The target is a bacterial four-helix bundle protein.

Target sequence: MRLANGIYDFTEKHKKVLSYSLRDQIERAALSVSNNVAEGFERGTTNELLMFIYIARGSAGEVRSMLCFIERRKGFDHFKAQNLDLKSIAEICSRQLRGRAEHLQNSDIKGQRHLNEKSRQQYET

Starting minibinder: SRARRNAERAHREFQRALREFQRALRNGRSSEEEVQRKMVNLLTARSHLQQKLEIYAEELRRSQ

In silico complex, binder last:
């Protein structure tokens, strides 16, 4: 959500110096994050949700990498400060999606997690 | 399901293309042409993945 809004603001602000194709593609990548999260939450099983969450995380990584690409181009150095905020938002999004996926995997393998807790309790006793 | 397997395959290809693009960005010896080629490959893989995901998501909606 916040990532997509930030990217649209960025591409609109810089539409005179960023090609239509580049603006379109980074916007699509940012929307893919939000859309796949939303699609995943409509799923009835953890495995279905996890798939969409992992894909959303990949799209957040794509957005960050495209920002790195833009700031490295000759004559685009002044984008670096503006991109720091957006890159941070993309990194936070990626970490939140990873944490959500790990939580879901732990819930889906409840039996395995409980076995590990029993083993830990065994050693503590 | 075939739609899920197609989406999973497209996802792996997207991840590979993403890693290749990221490596080209980090490698100071990569030409601008190589970096742009890796970017195009990544964008193509994402588009392909999105197409397969739409088919899979429709399958899931119909089964609910």
């Amino acid at each position: 959500m916040r990532l997509a809004n930030g990217i649209y603001d960025f591409t609109e602000k810089h539409k005179k110096v960023l090609s239509y194709s580049l603006r379109d593609q980074i916007e699509r990548a940012a929307l893919s994050v939000s859309n796949n999260v939303a699609e995943g939450f409509e799923r009835g099983t953890t495995n279905e949700l996890l798939m969409f969450i992992y894909i959303a995380r990949g799209s957040a990584g794509e957005v960050r990498s495209m920002l790195c690409f833009i700031e490295r181009r000759k004559g685009f150095d002044h984008f670096k400060a503006q991109n720091l905020d957006l890159k941070s938002i993309a990194e936070i999004c990626s970490r939140q999606l990873r944490g959500r996926a790990e939580h879901l995997q732990n819930s889906d393998i409840k039996g395995q997690r409980h076995l590990n807790e029993k083993s830990r309790q065994q050693y503590e006793t | 399901s075939r739609a899920r397997r197609n989406a999973e395959r497209a996802h792996r290809e997207f991840q590979r293309a993403l890693r290749e693009f990221q490596r080209a960005l980090r490698n100071g010896r990569s030409s601008e042409e190589e970096v742009q080629r890796k970017m195009v490959n990544l964008l193509t893989a994402r588009s392909h993945l999105q197409q397969k995901l739409e088919i899979y998501a429709e399958e899931l909606r119909r089964s609910q």

All structures here were computed rather than measured, and every statement about binding is a prediction from a modelled interface.

## Design 1: R46F, L60D, R61Q

With R46F, L60D and R61Q, predicted affinity was far lower than for the starting binder, which remained the template (the best design so far). Binder Arg46 had formed a salt bridge with target Glu62 and hydrogen-bonded to Gln25, while binder Leu60 lay against target Arg43, Glu48 and Phe52, and binder Arg61 paired with target Glu39. The variant docked differently, with Phe46 on target Val33, Ala60 and Leu97, and the other new residues at target Thr46.

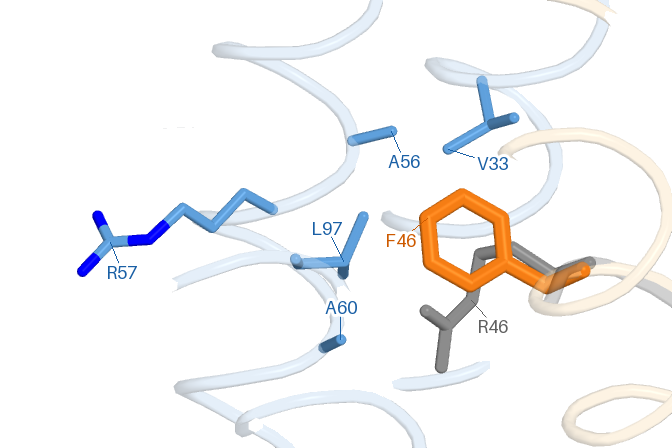
R46F near target Val33, Ala60 and Leu97, with the old binder overlaid on the new pose (old side chain gray, new orange, target residues blue). Only one of the repeated predictions is pictured each time, with dashes for its possible hydrogen bonds; the text follows the consensus of the predictions, so the two can differ.

## Design 2: R46M

R46M alone weakened predicted binding. The pose changed here too, taking Met46 to target Ala60 and Val63. Methionine is long and flexible like arginine but uncharged, which suggests that the charged tip helped set the binder's position.

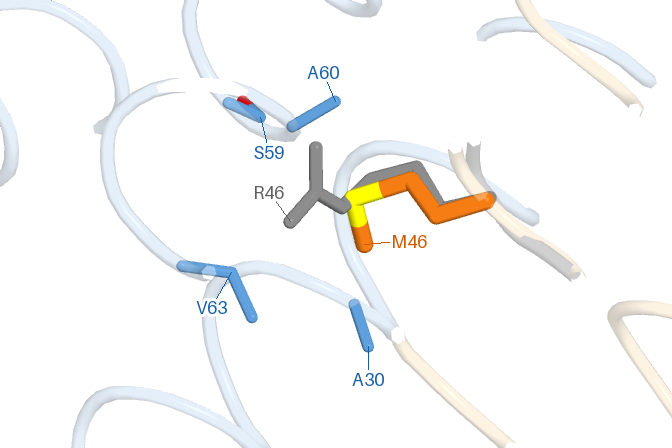
R46M near target Ala60 and Val63, with the old binder overlaid on the new pose.

## Design 3: R46E

R46E would probably compromise binding severely. It put a negative charge beside target Glu62, presumably turning attraction into repulsion. Binder Leu25 and Leu43 also lost their packing on target Arg72 and Met66, respectively.

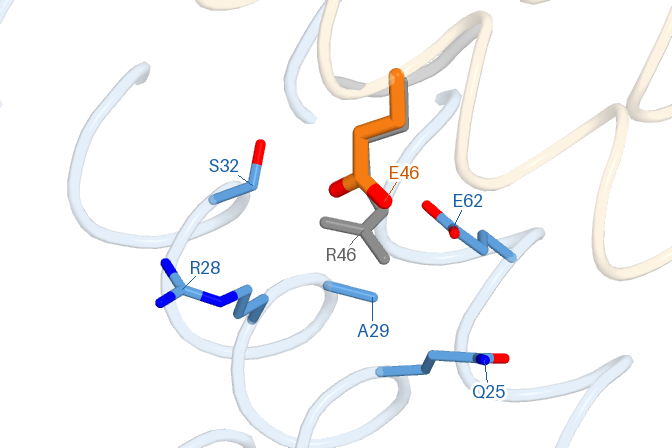
R46E with target Gln25, Arg28, Ala29, Ser32 and Glu62.

## Design 4: F14H

F14H was predicted to be inconsequential and was not kept. Binder Phe14 had rested on target Gly58 and Glu62, whereas histidine hydrogen-bonded to Glu62. That bond, and a new one from binder Arg4 to the backbone of target Asn47, may have offset packing lost here and elsewhere.

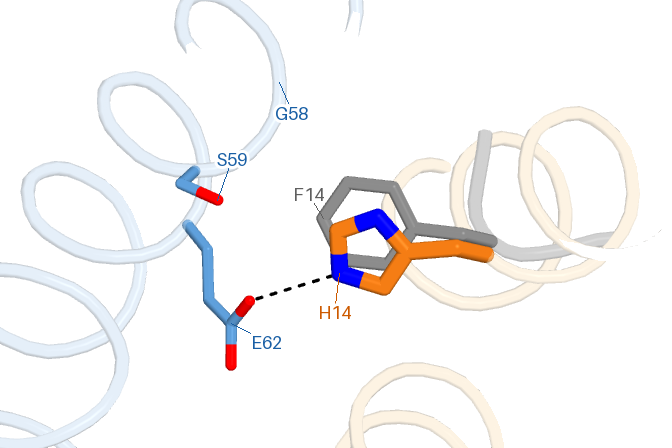
F14H with target Gly58, Ser59 and Glu62.

## Design 5: R26N, E32V, L49D

For R26N, E32V and L49D together, computed affinity fell far below the template's. No reliable pose emerged. Binder Arg26 had lacked a steady partner, but Glu32 had paired with target Arg73 and Leu49 had touched target Ile55. Removing the salt bridge or putting a charge against isoleucine could each have hurt.

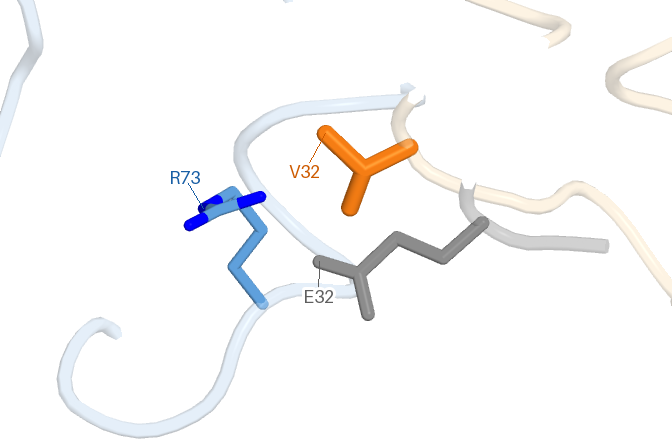
E32V with target Arg73.

## Design 6: A24T

A24T greatly weakened modelled binding. Both alanine and threonine only grazed target Arg72, so the contacts did not explain the drop. Threonine's branched side chain suits a helix less well, which is one possible cause.

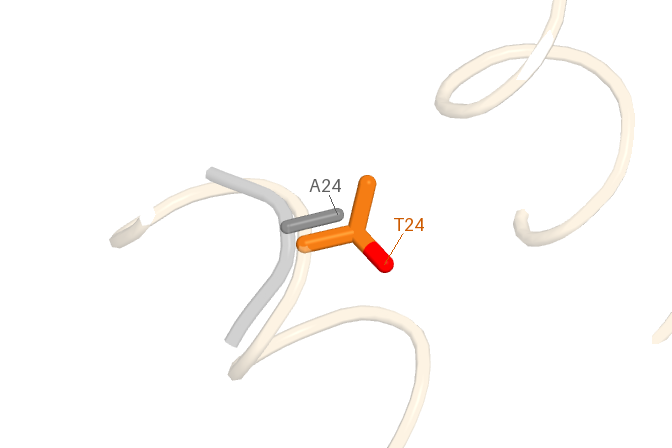
A24T, with no target residue near enough to be drawn.

## Design 7: L18Y

L18Y would be expected to impair binding badly. Binder Leu18 had fitted against target Gly61 and Glu62, and with tyrosine the binder could not be placed with confidence. The ring may have been too large for that close approach.

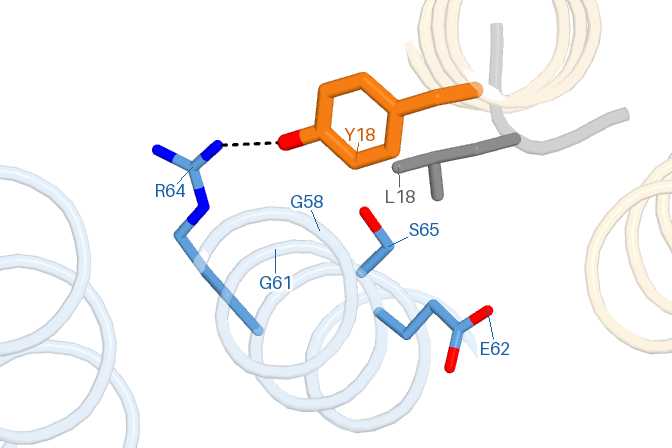
L18Y with target Gly61, Glu62, Arg64 and Ser65.

## Design 8: H11L

The prediction for H11L was neutral, and the template stood. Leucine covered target Tyr54 and Ile55 as histidine had, although contacts with target Met66, Phe69 and Arg72 slipped elsewhere. This hydrophobic patch apparently did not need histidine's polar atoms.

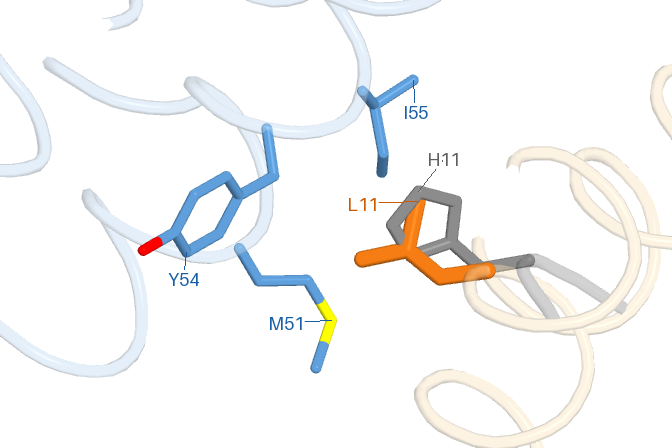
H11L with target Met51, Tyr54 and Ile55.

## Design 9: A7V, L53Y, L60D

Combining A7V, L53Y and L60D gave far lower predicted affinity. Binder Val7 reached target Met51 better than alanine had, but Tyr53 kept only target Phe52, losing Ile55. Binder Asp60 traded leucine's packing for a salt bridge with target Arg43, uncomfortably near the like-charged Glu48. Binder Ala57 and Arg61 also let go of target Glu39, so the loss had several possible sources.

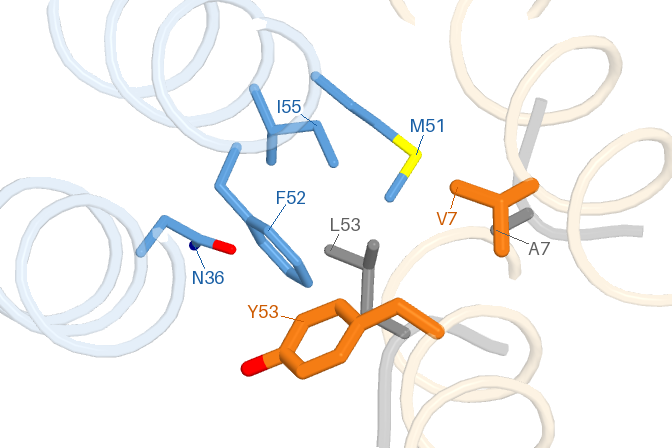
L53Y and A7V with target Asn36, Met51, Phe52 and Ile55.

## Design 10: R46Y

R46Y sharply weakened computed binding. In an altered pose, the tyrosine lay on target Val33 and Ala60 and hydrogen-bonded to the backbone of target Ala56. A hydroxyl seemed no substitute for arginine's charge.

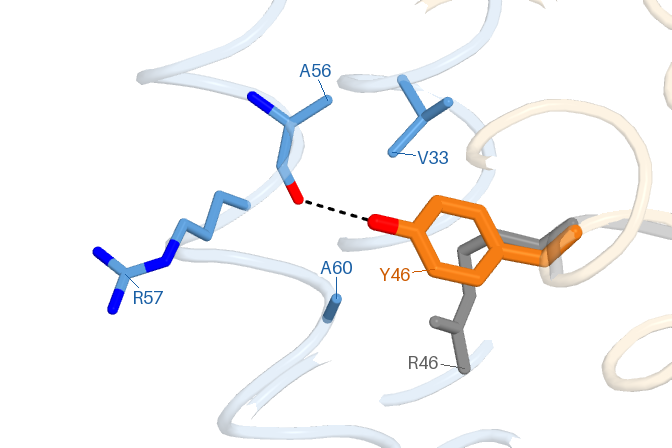
R46Y near target Val33, Ala56 and Ala60, with the old binder overlaid on the new pose.

## Design 11: A7V, F14M, E32D

A7V, F14M and E32D together would probably cost a great deal of affinity. Binder Val7 again met target Met51, but Met14 only brushed target Gly58 and Glu62, and the shorter Asp32 lost the salt bridge to target Arg73. Ring shape and side-chain reach may both have mattered, though neither was isolated.

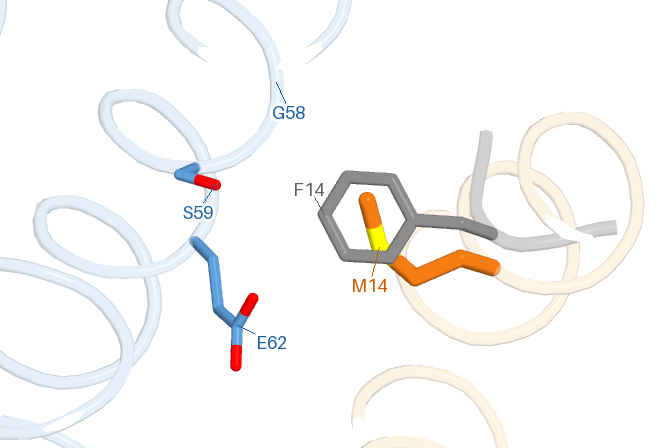
F14M with target Gly58, Ser59 and Glu62.

## Design 12: H11F, M39L, L43G

H11F, M39L and L43G were predicted to be beneficial as a set, and this design became the template. Binder Phe11 kept target Tyr54 and Ile55 and added Tyr123, while binder Arg12 and Gln15 picked up target Gln122 and Tyr123, respectively.

Binder Met39 had touched only target Phe69. Leucine there also covered target Gln25 and Met66, the former partners of binder Leu43, and its backbone hydrogen-bonded to Gln25, although binder Arg46 lost its own bond to that residue. Glycine at 43 may have made room, but no single swap could be credited.

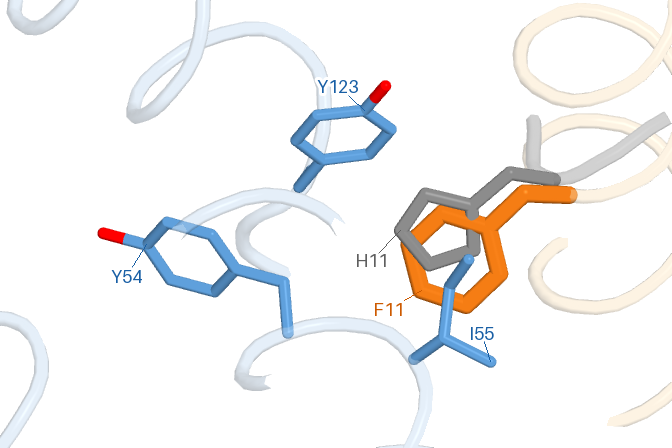
H11F with target Tyr54, Ile55 and Tyr123.

## Design 13: G43H, L49Q, A57Y

With G43H, L49Q and A57Y, predicted affinity was lower than the new template's. Binder His43 pressed on target Gln25, and Tyr57 added target Asn36 and Phe52 to alanine's contact with Glu39. However, binder Gln49 largely withdrew from target Ile55, and Leu39 lost its backbone hydrogen bond. The added contacts apparently did not make up for these losses.

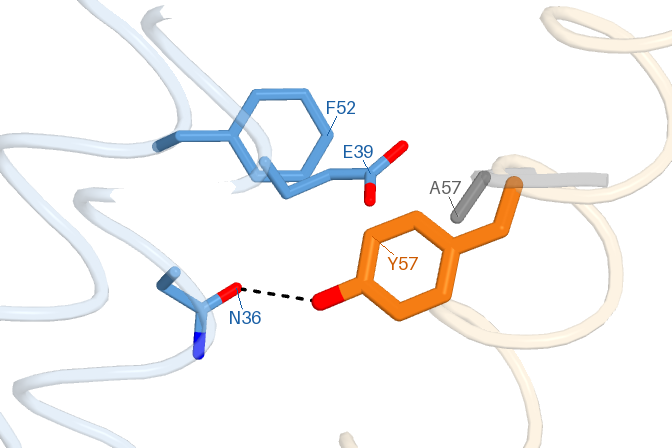
A57Y with target Asn36, Glu39 and Phe52.

## Design 14: F21Q

F21Q weakened modelled binding. Binder Phe21 had spanned target Ser65, Met66 and Phe69, whereas glutamine just skimmed Ser65. Distant packing on target Met51 and Ile55 also went, despite a few gains elsewhere. A polar amide was probably a poor cover for this largely hydrophobic surface.

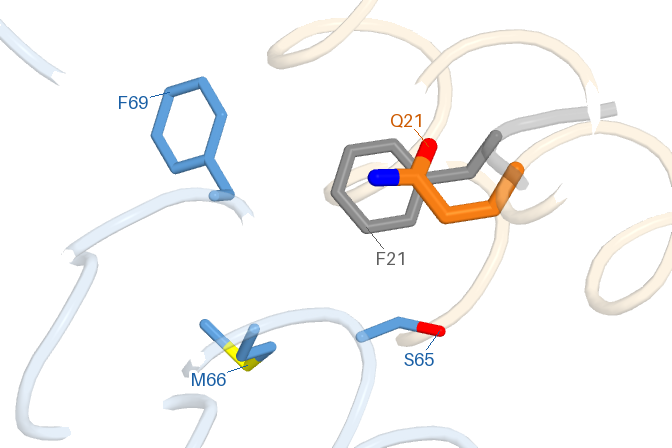
F21Q with target Ser65, Met66 and Phe69.

## Design 15: R4E, R19Y, R61L

R4E, R19Y and R61L would be expected to compromise binding. Binder Arg4 and Arg19 had leaned on target Met51 and Thr125, respectively, and their replacements found no steady partners. Binder Leu61 gave up the salt bridge to target Glu39 and hardly reached target Arg43. Any of these losses could have contributed.

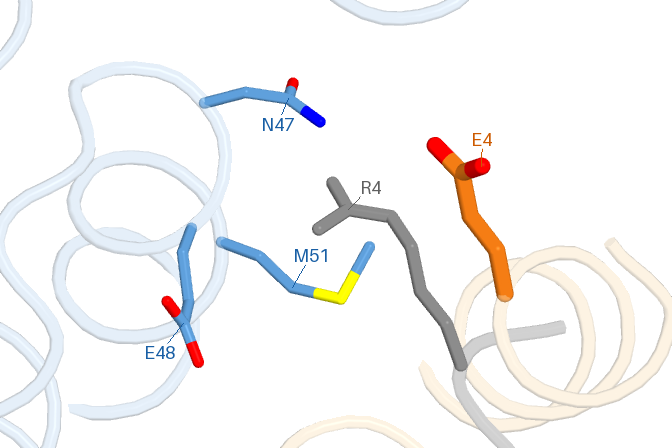
R4E with target Asn47, Glu48 and Met51.

## Design 16: V35P

V35P was computed to be beneficial and was carried into the template. Proline sat on target Phe69 as valine had, while packing on target Gln122 and Tyr123 was lost, so the contacts did not account for the gain. Proline can suit the beginning of a helix and may have steadied the binder's second one.

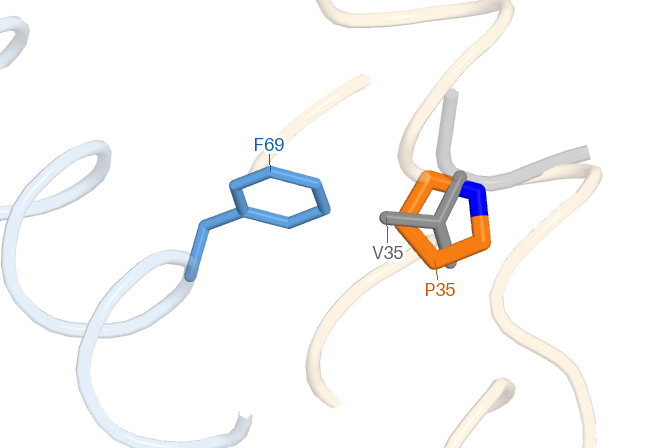
V35P with target Phe69.

## Design 17: R46F, L53A, A57L

The variant with R46F, L53A and A57L had far lower predicted affinity and no trustworthy pose. In the template, binder Arg46 paired with target Glu62 and hydrogen-bonded to Ser32 and Ser59, which phenylalanine cannot do. Shrinking binder Leu53 at target Ile55, or enlarging binder Ala57 at target Glu39, may have added to the damage.

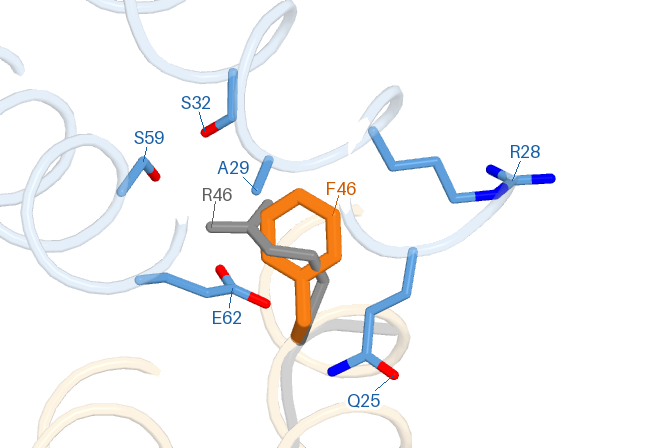
R46F with target Arg28, Ser32, Ser59 and Glu62, with the variant overlaid on the earlier design's pose.

## Design 18: L18A, L60H, Q64E

L18A, L60H and Q64E together greatly weakened predicted binding. Binder Ala18 no longer reached target Gly61 and Glu62. Binder His60 hydrogen-bonded to target Glu48 but left Arg43 and Phe52, and binder Glu64 lost glutamine's bond to the backbone of target Glu42. Binder Arg46 also lost its serine partners, so the disruption extended beyond the swapped sites.

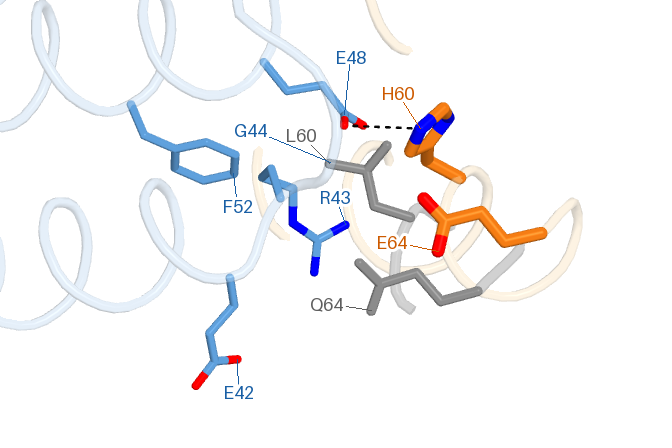
L60H and Q64E with target Glu42, Arg43, Glu48 and Phe52.

## What the target wants

The best overall was design 16, carrying H11F, M39L, L43G and V35P. It was predicted to bind far better than the starting binder, with a confidently modelled interface.

Final sequence: SRARRNAERAFREFQRALREFQRALRNGRSSEEEPQRKLVNLGTARSHLQQKLEIYAEELRRSQ

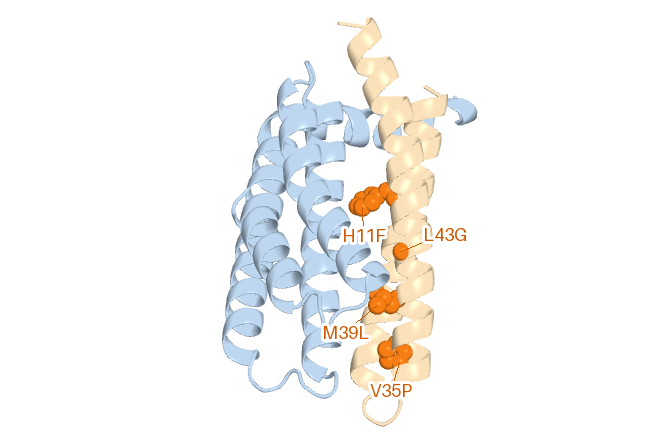
The final complex, with the target pale blue, the binder pale orange and the changed side chains as orange spheres.

Above all, the predictions favor arginine at binder position 46, paired with target Glu62 among polar neighbours. Every replacement fared worse, whether aromatic, aliphatic or acidic.

Around it they favor well-fitted hydrophobic side chains: binder Phe21, Leu39 and Pro35 on the target patch around Phe69, binder Leu18 against target Gly61, and binder Phe11 on target Tyr54 and Ile55. Positions 11 and 14 showed some latitude, accepting leucine and histidine, respectively. Leu39, Phe11 and Gly43 were supported only as a group.

On evidence from combined swaps, the predictions also favor keeping binder Leu53 and Leu60, and the salt bridge from binder Arg61 to target Glu39. They argue against tyrosine at binder position 18, glutamine at 21, threonine at 24, and acidic side chains facing target Glu62 or, less certainly, Glu48.